Engineer: The target is a bacterial HTH-type transcriptional regulator: MTSVNYPLLEEFQAKTVQEFSKTLEMFGLTSGDARLFIILYIHPFPMTLDDMSKASGKSKTSMSTGIRSLLEQGLVERVWVKGKRKDFYQANKNLYLSFLSSFIEKWIQQADEQKDNLERLQAEMAASNYELVEEGSAEEADLLYEKAEEMKVFQACVTEAFTKILALKEDEVN

The starting design is a 68-residue minibinder: SDEEKEELLEELQEAYEEALEEMNDAADDVADAIQNGDSDFEIMEAMKRLQKAVMNAQKILLIKLAAQ

Modelled complex:
């Protein structure tokens, strides 16, 4: 919660949000999501949509869209405040572990999706072997099959490297 | 030409294997930073290096596949 009596502090807070959001944007968050997450992170108490709108200078509708996105990514949580009927939100307590988990899970999901798609393509090539031989392209299809295999191996290496980091998250859950 | 292509592919394979090792080392550095309780800033810097190492390994792989 910012006070009208501290305009210099508010300026420094805004500049801090701007700098911290650049790092999150490098990891694939939109500029809006990164800014909203950092606002919630540096704020000392859970925030309503109205609080977020005031802090960001953006509409409640924009904040509602951004908070839904951050909830889906696991970067924020909804909290209940006794005696209040409005929804409150706060950044997840383990900021970088929550961010790393969300980012790493997206990379693993994309790697697994690519592996699955390449497996389907390879199966289609194998099922089409007769037609490929008849059109005279079986050797090029075999090379393409081998290239797909190497890309699948690369994605497995990425997944293995990133899974080591996810194992640390599971230990923290207790 | 064929001999030059084979030599290029061998060099690309070696560069790719080195890039994979660097990627794994960078992932270990992230895990170590978290386990050692390093600052959030240091963990984020390790993550930047990991992301860069993954992109570099992928780049070399794509160049190798295009050369085949």
């Amino acid at each position: 919660m910012t006070s009208v009596n501290y305009p210099l502090l508010e300026e420094f807070q805004a500049k801090t949000v701007q700098e911290f959001s650049k790092t999150l944007e490098m990891f694939g968050l939109t500029s809006g999501d990164a800014r909203l997450f950092i606002i919630l992170y540096i704020h000392p108490f859970p925030m309503t949509l109205d609080d977020m709108s005031k802090a960001s200078g953006k509409s409640k509708t924009s904040m509602s869209t951004g908070i839904r996105s951050l909830l889906e990514q696991g970067l924020v949580e909804r909290v209940w405040v006794k005696g209040k009927r409005k929804d409150f939100y706060q950044a997840n307590k383990n900021l970088y572990l929550s961010f790393l988990s969300s980012f790493i899970e997206k990379w693993i999901q994309q790697a697994d999706e690519q592996k699955d798609n390449l497996e389907r393509l390879q199966a289609e090539m194998a099922a089409s072997n007769y037609e490929l031989v008849e059109e005279g392209s079986a050797e090029e299809a075999d090379l393409l099959y081998e290239k797909a295999e190497e890309m699948k191996v690369f994605q497995a290496c990425v997944t293995e490297a990133f899974t080591k980091i996810l194992a640390l998250k599971e230990d923290e859950v207790n | 030409s064929d001999e030059e292509k084979e030599e290029l592919l061998e060099e690309l394979q070696e560069a790719y294997e080195e890039a994979l090792e660097e990627m794994n080392d960078a992932a270990d550095d992230v895990a170590d930073a978290i386990q050692n309780g390093d600052s959030d800033f240091e963990i984020m810097e390790a993550m930047k290096r990991l992301q860069k190492a993954v992109m570099n390994a992928q780049k070399i792989l794509l160049i190798k596949l295009a050369a085949q």

Where do they meet?

Analyst: The binder's two helices lie against a largely hydrophobic surface of target helices, including Phe27, Phe103, Trp107, Phe154 and Phe162, with the charged Lys147, Glu150 and Lys164 alongside. All structures and effects here come from comparing computed models of the complex, not from measurement.

Engineer: Each step mutates the best design so far. What does D40N+L50Y+V54A+A57W do to the starting binder?

Analyst: It is predicted to be strongly deleterious, and the model cannot place the binder reliably. Originally, binder Leu50 and Val54 meet target Phe162, Ala57 faces target Phe154, and Asp40 meets target Tyr96. Large rings at 50 and 57 may crowd the aromatic surface, but no mutation is isolated.

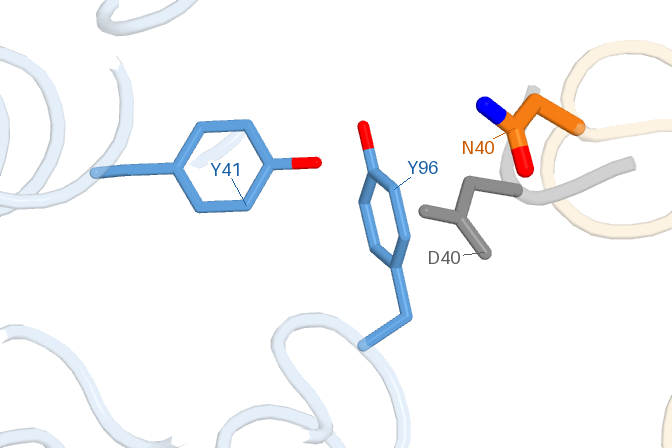
D40N near target Tyr41 and Tyr96, overlaid on the earlier pose, with the old side chain gray, the new one orange and target residues blue. Dashes in these pictures mark polar contacts in a single prediction; a bond that most other predictions lack is treated as absent in the text.

Engineer: And Y16M+A27M+M55N+Q68F?

Analyst: Predicted affinity is much lower, again without a trustworthy pose. Binder Tyr16 normally rests against target Phe154, and Ala27 against target Ala161. Methionine may be too long for that close approach between helices.

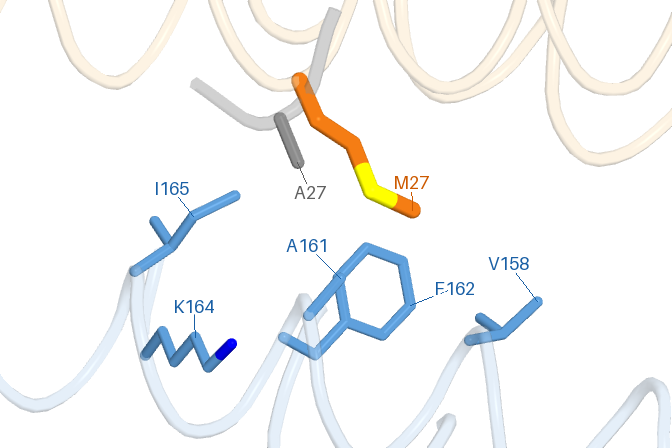
A27M beside target Ala161, Lys164 and Ile165.

Engineer: What about D40M+L65M?

Analyst: That is predicted to be neutral. Binder Met40 adds target Phe37 and Tyr41 to the Tyr96 contact, and Met65 reaches target Met151, while binder Gln35 loses target Leu168. The extra contacts bring no net gain, so the starting design stays.

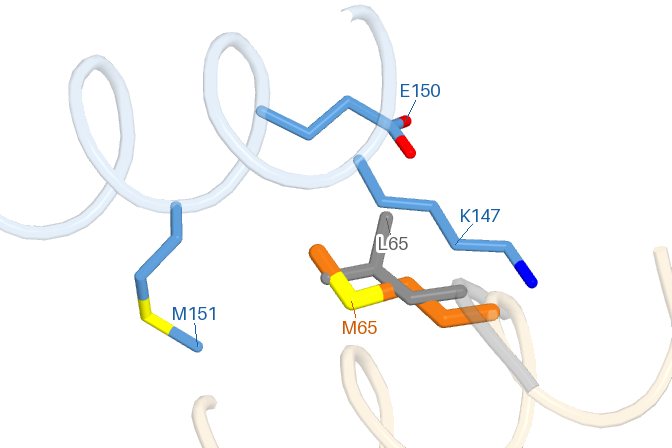
L65M with target Lys147, Glu150 and Met151.

Engineer: How does Q51S+V54T+L61Y+L65E fare?

Analyst: It underperforms badly in silico, and its placement is uncertain. Serine would probably lose binder Gln51's reach to target Met26, Phe27 and Phe103. Tyr61 adds bulk near target Phe154, and Glu65 could repel target Glu150.

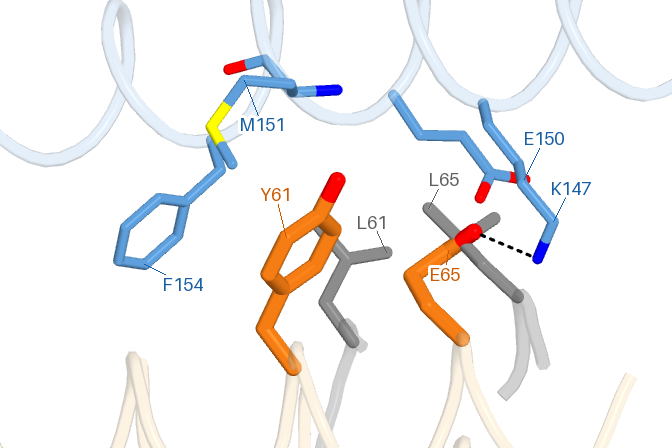
L61Y+L65E near target Lys147, Glu150, Met151 and Phe154.

Engineer: What happens with Q58K+L65Q?

Analyst: The pair is predicted to improve binding and becomes the best design so far. Binder Gln65 keeps the backbone hydrogen bond that leucine makes to target Lys147, and adds hydrogen bonds to that residue's backbone and to target Glu150. An uncharged amide plausibly suits this charged edge. Binder Lys58 retains the contact with target Phe154 and may share the credit.

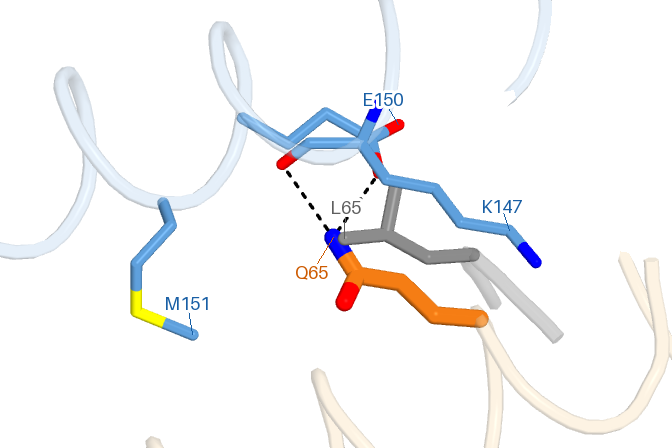
L65Q beside target Lys147, Glu150 and Met151.

Engineer: From there, D40W+V54M+K58L+Q65Y?

Analyst: It is predicted to destabilize the complex severely. Binder Tyr65 gives up the hydrogen bond to target Glu150, and Met54 loses target Phe162. Trp40 trades target Tyr96 for Phe37, Tyr41 and Leu95, while Leu58 adds target Met151, but those gains apparently fail to compensate.

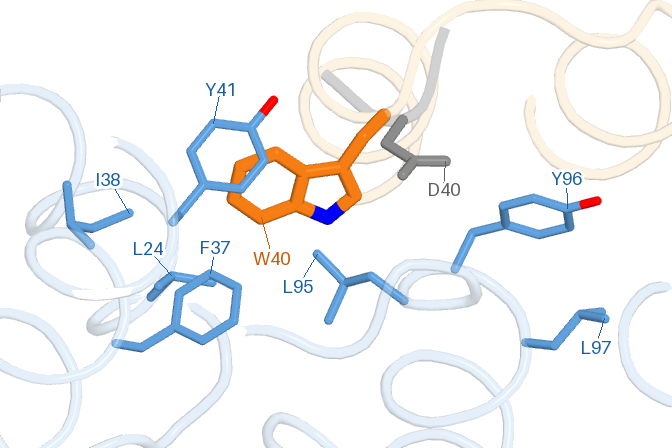
D40W among target Phe37, Tyr41, Leu95 and Tyr96.

Engineer: What does L62F+Q68M change?

Analyst: Predicted affinity is about the same, so neither is kept. Binder Phe62 meets target Met151 just as leucine does. At the binder's tip, Met68 extends from target Lys147 to Leu143 and Glu146, with no evident benefit.

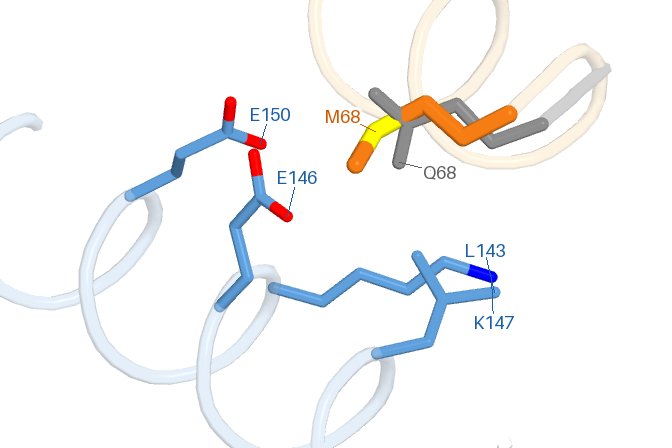
Q68M near target Leu143, Glu146 and Lys147.

Engineer: And A27V+V30G+Q35I+K64N?

Analyst: These are predicted to impair binding sharply. Binder Val27 reaches target Ile165, but Gly30 lets go of it, and Ile35 loses target Leu168. Two salt bridges also disappear: binder 64 to target Glu150, and binder Asp28 to target Lys164. Glycine may additionally loosen the first helix.

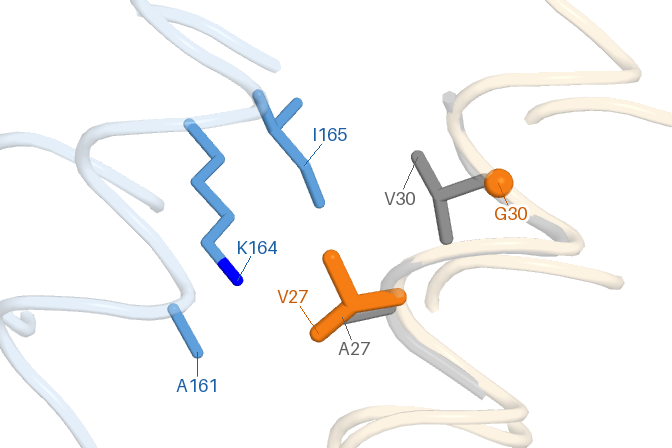
A27V+V30G facing target Ala161, Lys164 and Ile165.

Engineer: How about A27G+F41H+E45Y+L61F?

Analyst: The set is predicted to be highly deleterious, with no dependable pose to inspect. Binder Phe41 ordinarily meets target Phe20, where histidine would be more polar. Leu61 sits against target Glu150, Met151 and Phe154, where a ring might fit poorly, and Gly27 removes the methyl group facing target Ala161.

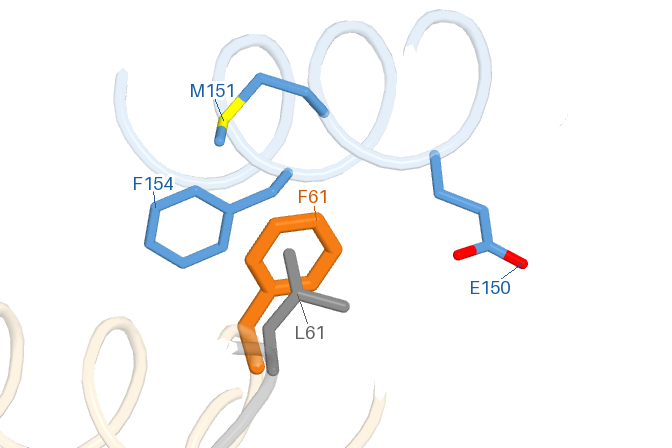
L61F beside target Glu150, Met151 and Phe154.

Engineer: What comes of D40E+F41L+K48E+K58M?

Analyst: It underperforms in silico. Binder Leu41 loses target Phe20 and finds no lasting partner, a plausible cost. Glu40 swaps target Tyr96 for Leu95 and a hydrogen bond to Tyr41, Glu48 adds target Phe27, and Met58 keeps target Phe154.

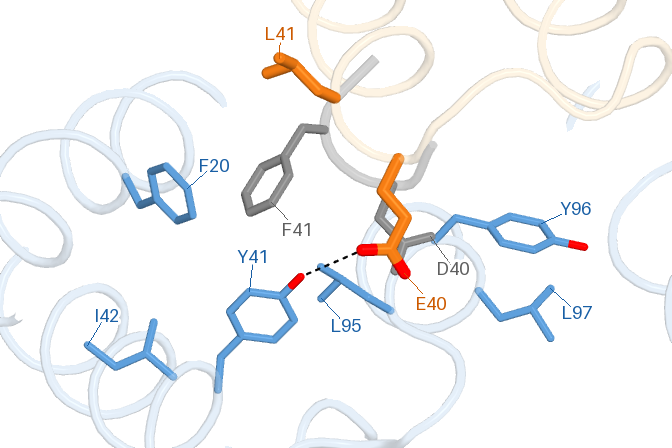
D40E+F41L near target Phe20, Tyr41, Leu95 and Tyr96.

Engineer: And Y16F+M23R+F41R+Q51R?

Analyst: Predicted affinity is far lower, and no convincing complex emerges. Arginines replace binder Met23 against target Cys157 and Val158, Phe41 against target Phe20, and Gln51 against target Met26 and Trp107. Burying charge in these nonpolar surroundings is probably costly.

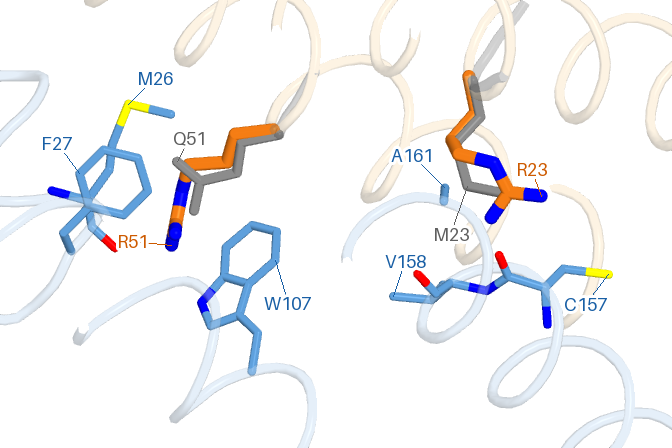
Q51R+M23R overlaid on the earlier pose, near target Met26, Trp107, Cys157 and Val158.

Engineer: What about N24E+I34M+D40E+M44Q?

Analyst: It is predicted to destabilize the complex greatly. Binder Met34 gains target Leu100 and Lys169, Glu40 keeps target Tyr96, and Glu24 has no regular partner. Gln44 only grazes target Thr23 and Tyr96, whereas methionine rests against Thr23, suggesting that a polar group suits position 44 poorly.

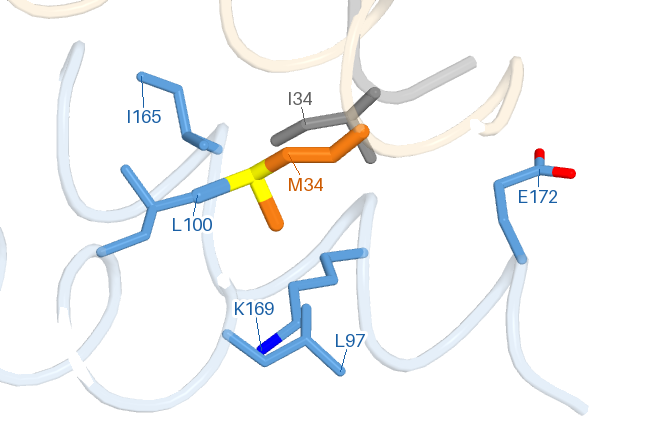
I34M with target Leu100, Ile165 and Lys169.

Engineer: How does A31V+D40P+M44L+Q51L do?

Analyst: It outperforms in silico, and all four mutations are carried forward. Binder Leu44 settles among target Leu24, Phe27, Leu95 and Phe99. Leu51 exchanges a hydrogen bond to the backbone of target Met26 for contact with Phe27, Phe103 and Trp107. Val31 reaches target Lys164, Ile165 and Leu168, where alanine only brushes Leu168. Pro40, at the start of the second helix where proline is easily accommodated, meets target Tyr41 and Leu95. Binder Glu45 also gains a hydrogen bond to target Thr23. Better nonpolar filling is the likely explanation, though the credit is collective.

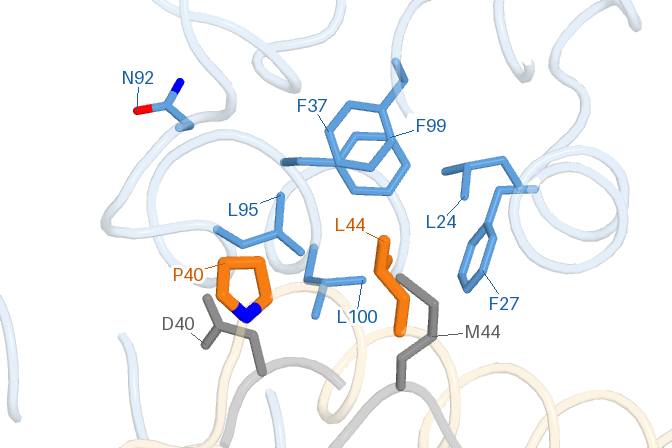
M44L+D40P among target Leu24, Phe27, Leu95 and Phe99.

Engineer: What does L44F+L50Y do to that design?

Analyst: It is predicted to impair binding. Binder Phe44 gains target Thr23 and Leu100 but loses Leu95, and Tyr50 adds target Ala161. Meanwhile, binder Leu20 and Met23 lose target Cys157, and Ala27 loses target Ala161. The larger rings may be pushing the first helix away.

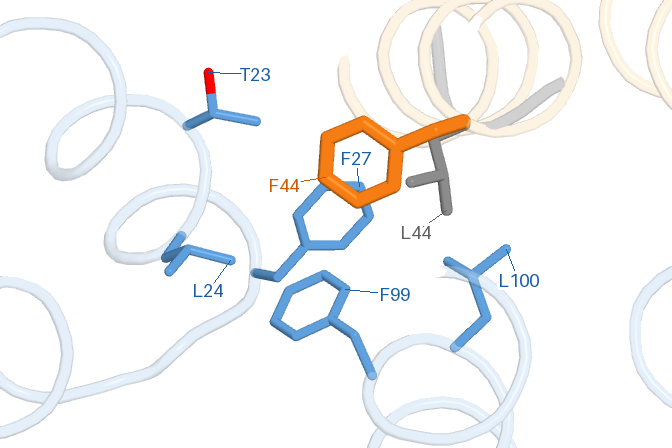
L44F near target Leu24, Phe27, Phe99 and Leu100, with the old binder overlaid on the new pose.

Engineer: And L20E+A27E+V31I+F41R?

Analyst: Predicted affinity is drastically lower, and the pose is unresolved. Charges replace binder Leu20 at target Phe154 and Cys157, Ala27 at target Ala161, and Phe41, which now lies among target Phe20, Thr23, Ile38 and Tyr41. That likely overshadows any effect of the conservative change at 31.

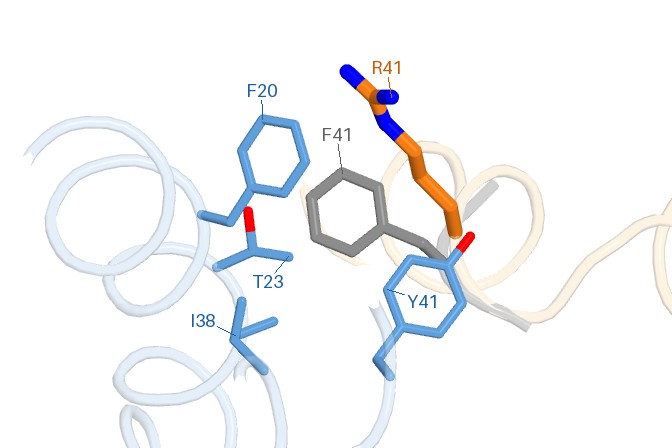
F41R overlaid on the earlier pose, among target Phe20, Thr23, Ile38 and Tyr41.

Engineer: What is the result of E22V+A26R+F41M+I63T?

Analyst: It is predicted to be beneficial and becomes the best design so far. Binder Met41 keeps phenylalanine's partners and adds target Leu24, perhaps because a long, flexible chain follows the pocket better. Binder Leu51 also gains target Phe162. Positions 22, 26 and 63 have no persistent target contact before or after, so contacts cannot explain any contribution from them.

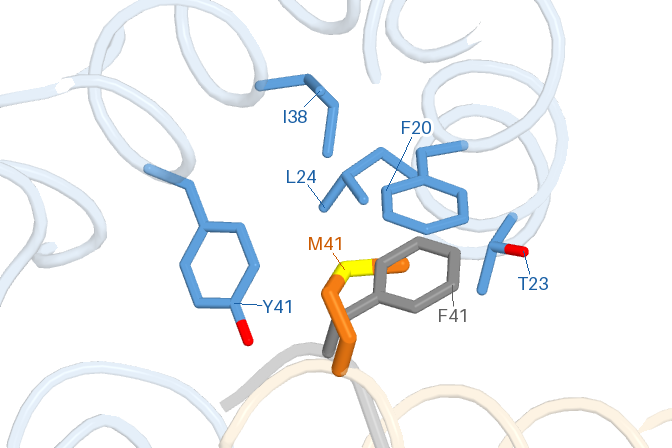
F41M among target Phe20, Thr23, Leu24, Ile38 and Tyr41.

Engineer: How about L20V+V30L+S39K+L44K?

Analyst: This is predicted to be severely deleterious. Binder Lys44 abandons leucine's hydrophobic pocket and just skims target Thr23, consistent with a charge being unwelcome there. Nearby, binder Pro40 loses target Leu95 and Met41 loses target Phe20. Val20 also drops target Phe154, while Leu30 keeps target Ile165 and Lys39 has no stable partner.

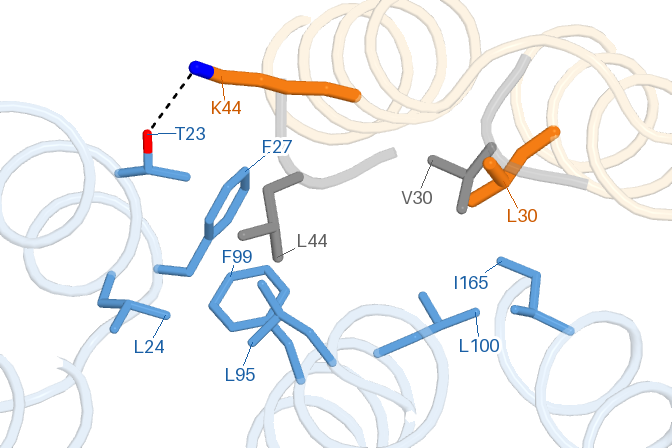
L44K+V30L with target Leu24, Phe27, Leu95, Phe99 and Ile165.

Engineer: And V54N+Q68M?

Analyst: The pair is predicted to be neutral and is not kept. Binder Asn54 retains target Val158 but loses Trp107 and Phe162, while Met68 adds target Glu146. The contacts do not explain why losing those aromatic partners costs so little.

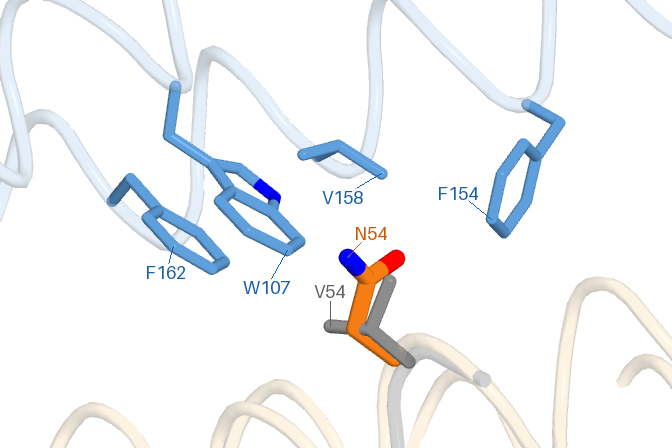
V54N near target Trp107, Val158 and Phe162.

Engineer: Which design is best overall?

Analyst: The one carrying E22V+A26R+A31V+D40P+F41M+M44L+Q51L+Q58K+I63T+L65Q. It far outperforms the start in silico, and its interface is modelled with confidence.

Its sequence is: SDEEKEELLEELQEAYEEALEVMNDRADDVVDAIQNGDSPMEILEAMKRLLKAVMNAKKILLTKQAAQ

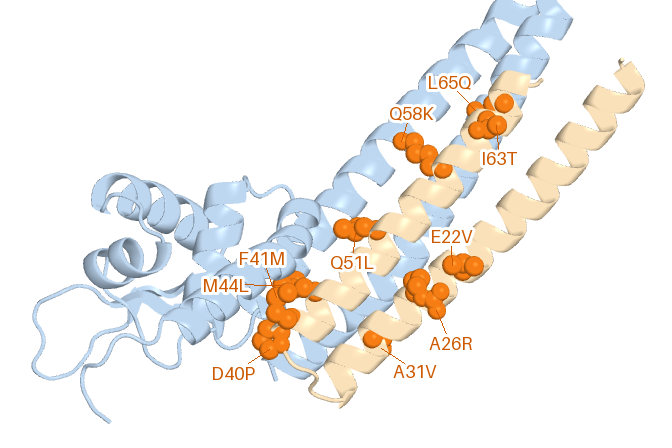
The whole final complex, with the target pale blue, the binder pale orange and side chains that differ from the start as orange spheres.

Engineer: What does this target want from a binder?

Analyst: The predictions favor a nonpolar core of moderately sized side chains, though most evidence comes from combined mutations. On the binder's second helix, Pro40, Met41 and Leu44 cover the region around target Phe20, Leu24, Tyr41 and Leu95. Binder Met47, Leu50 and Leu51 together address target Phe27, Phe103, Trp107 and Phe162, and Leu61 meets target Met151 and Phe154. On the first helix, the favored design keeps Tyr16, Leu20 and Met23 along target Phe154 to Val158, a small Ala27 opposite target Ala161, and valines at 30 and 31 against target Ile165.

At the edges, the predictions favor polar partners: binder Asp28 for target Lys164, Glu45 for target Thr23, and Lys64 and Gln65 for target Glu150. Binder positions 54, 62 and 68 tolerate some change. They disfavor sets of mutations that bring charge to 20, 23, 27, 41, 44 or 51, larger rings to 44, 50 or 61, or glycine into the first helix.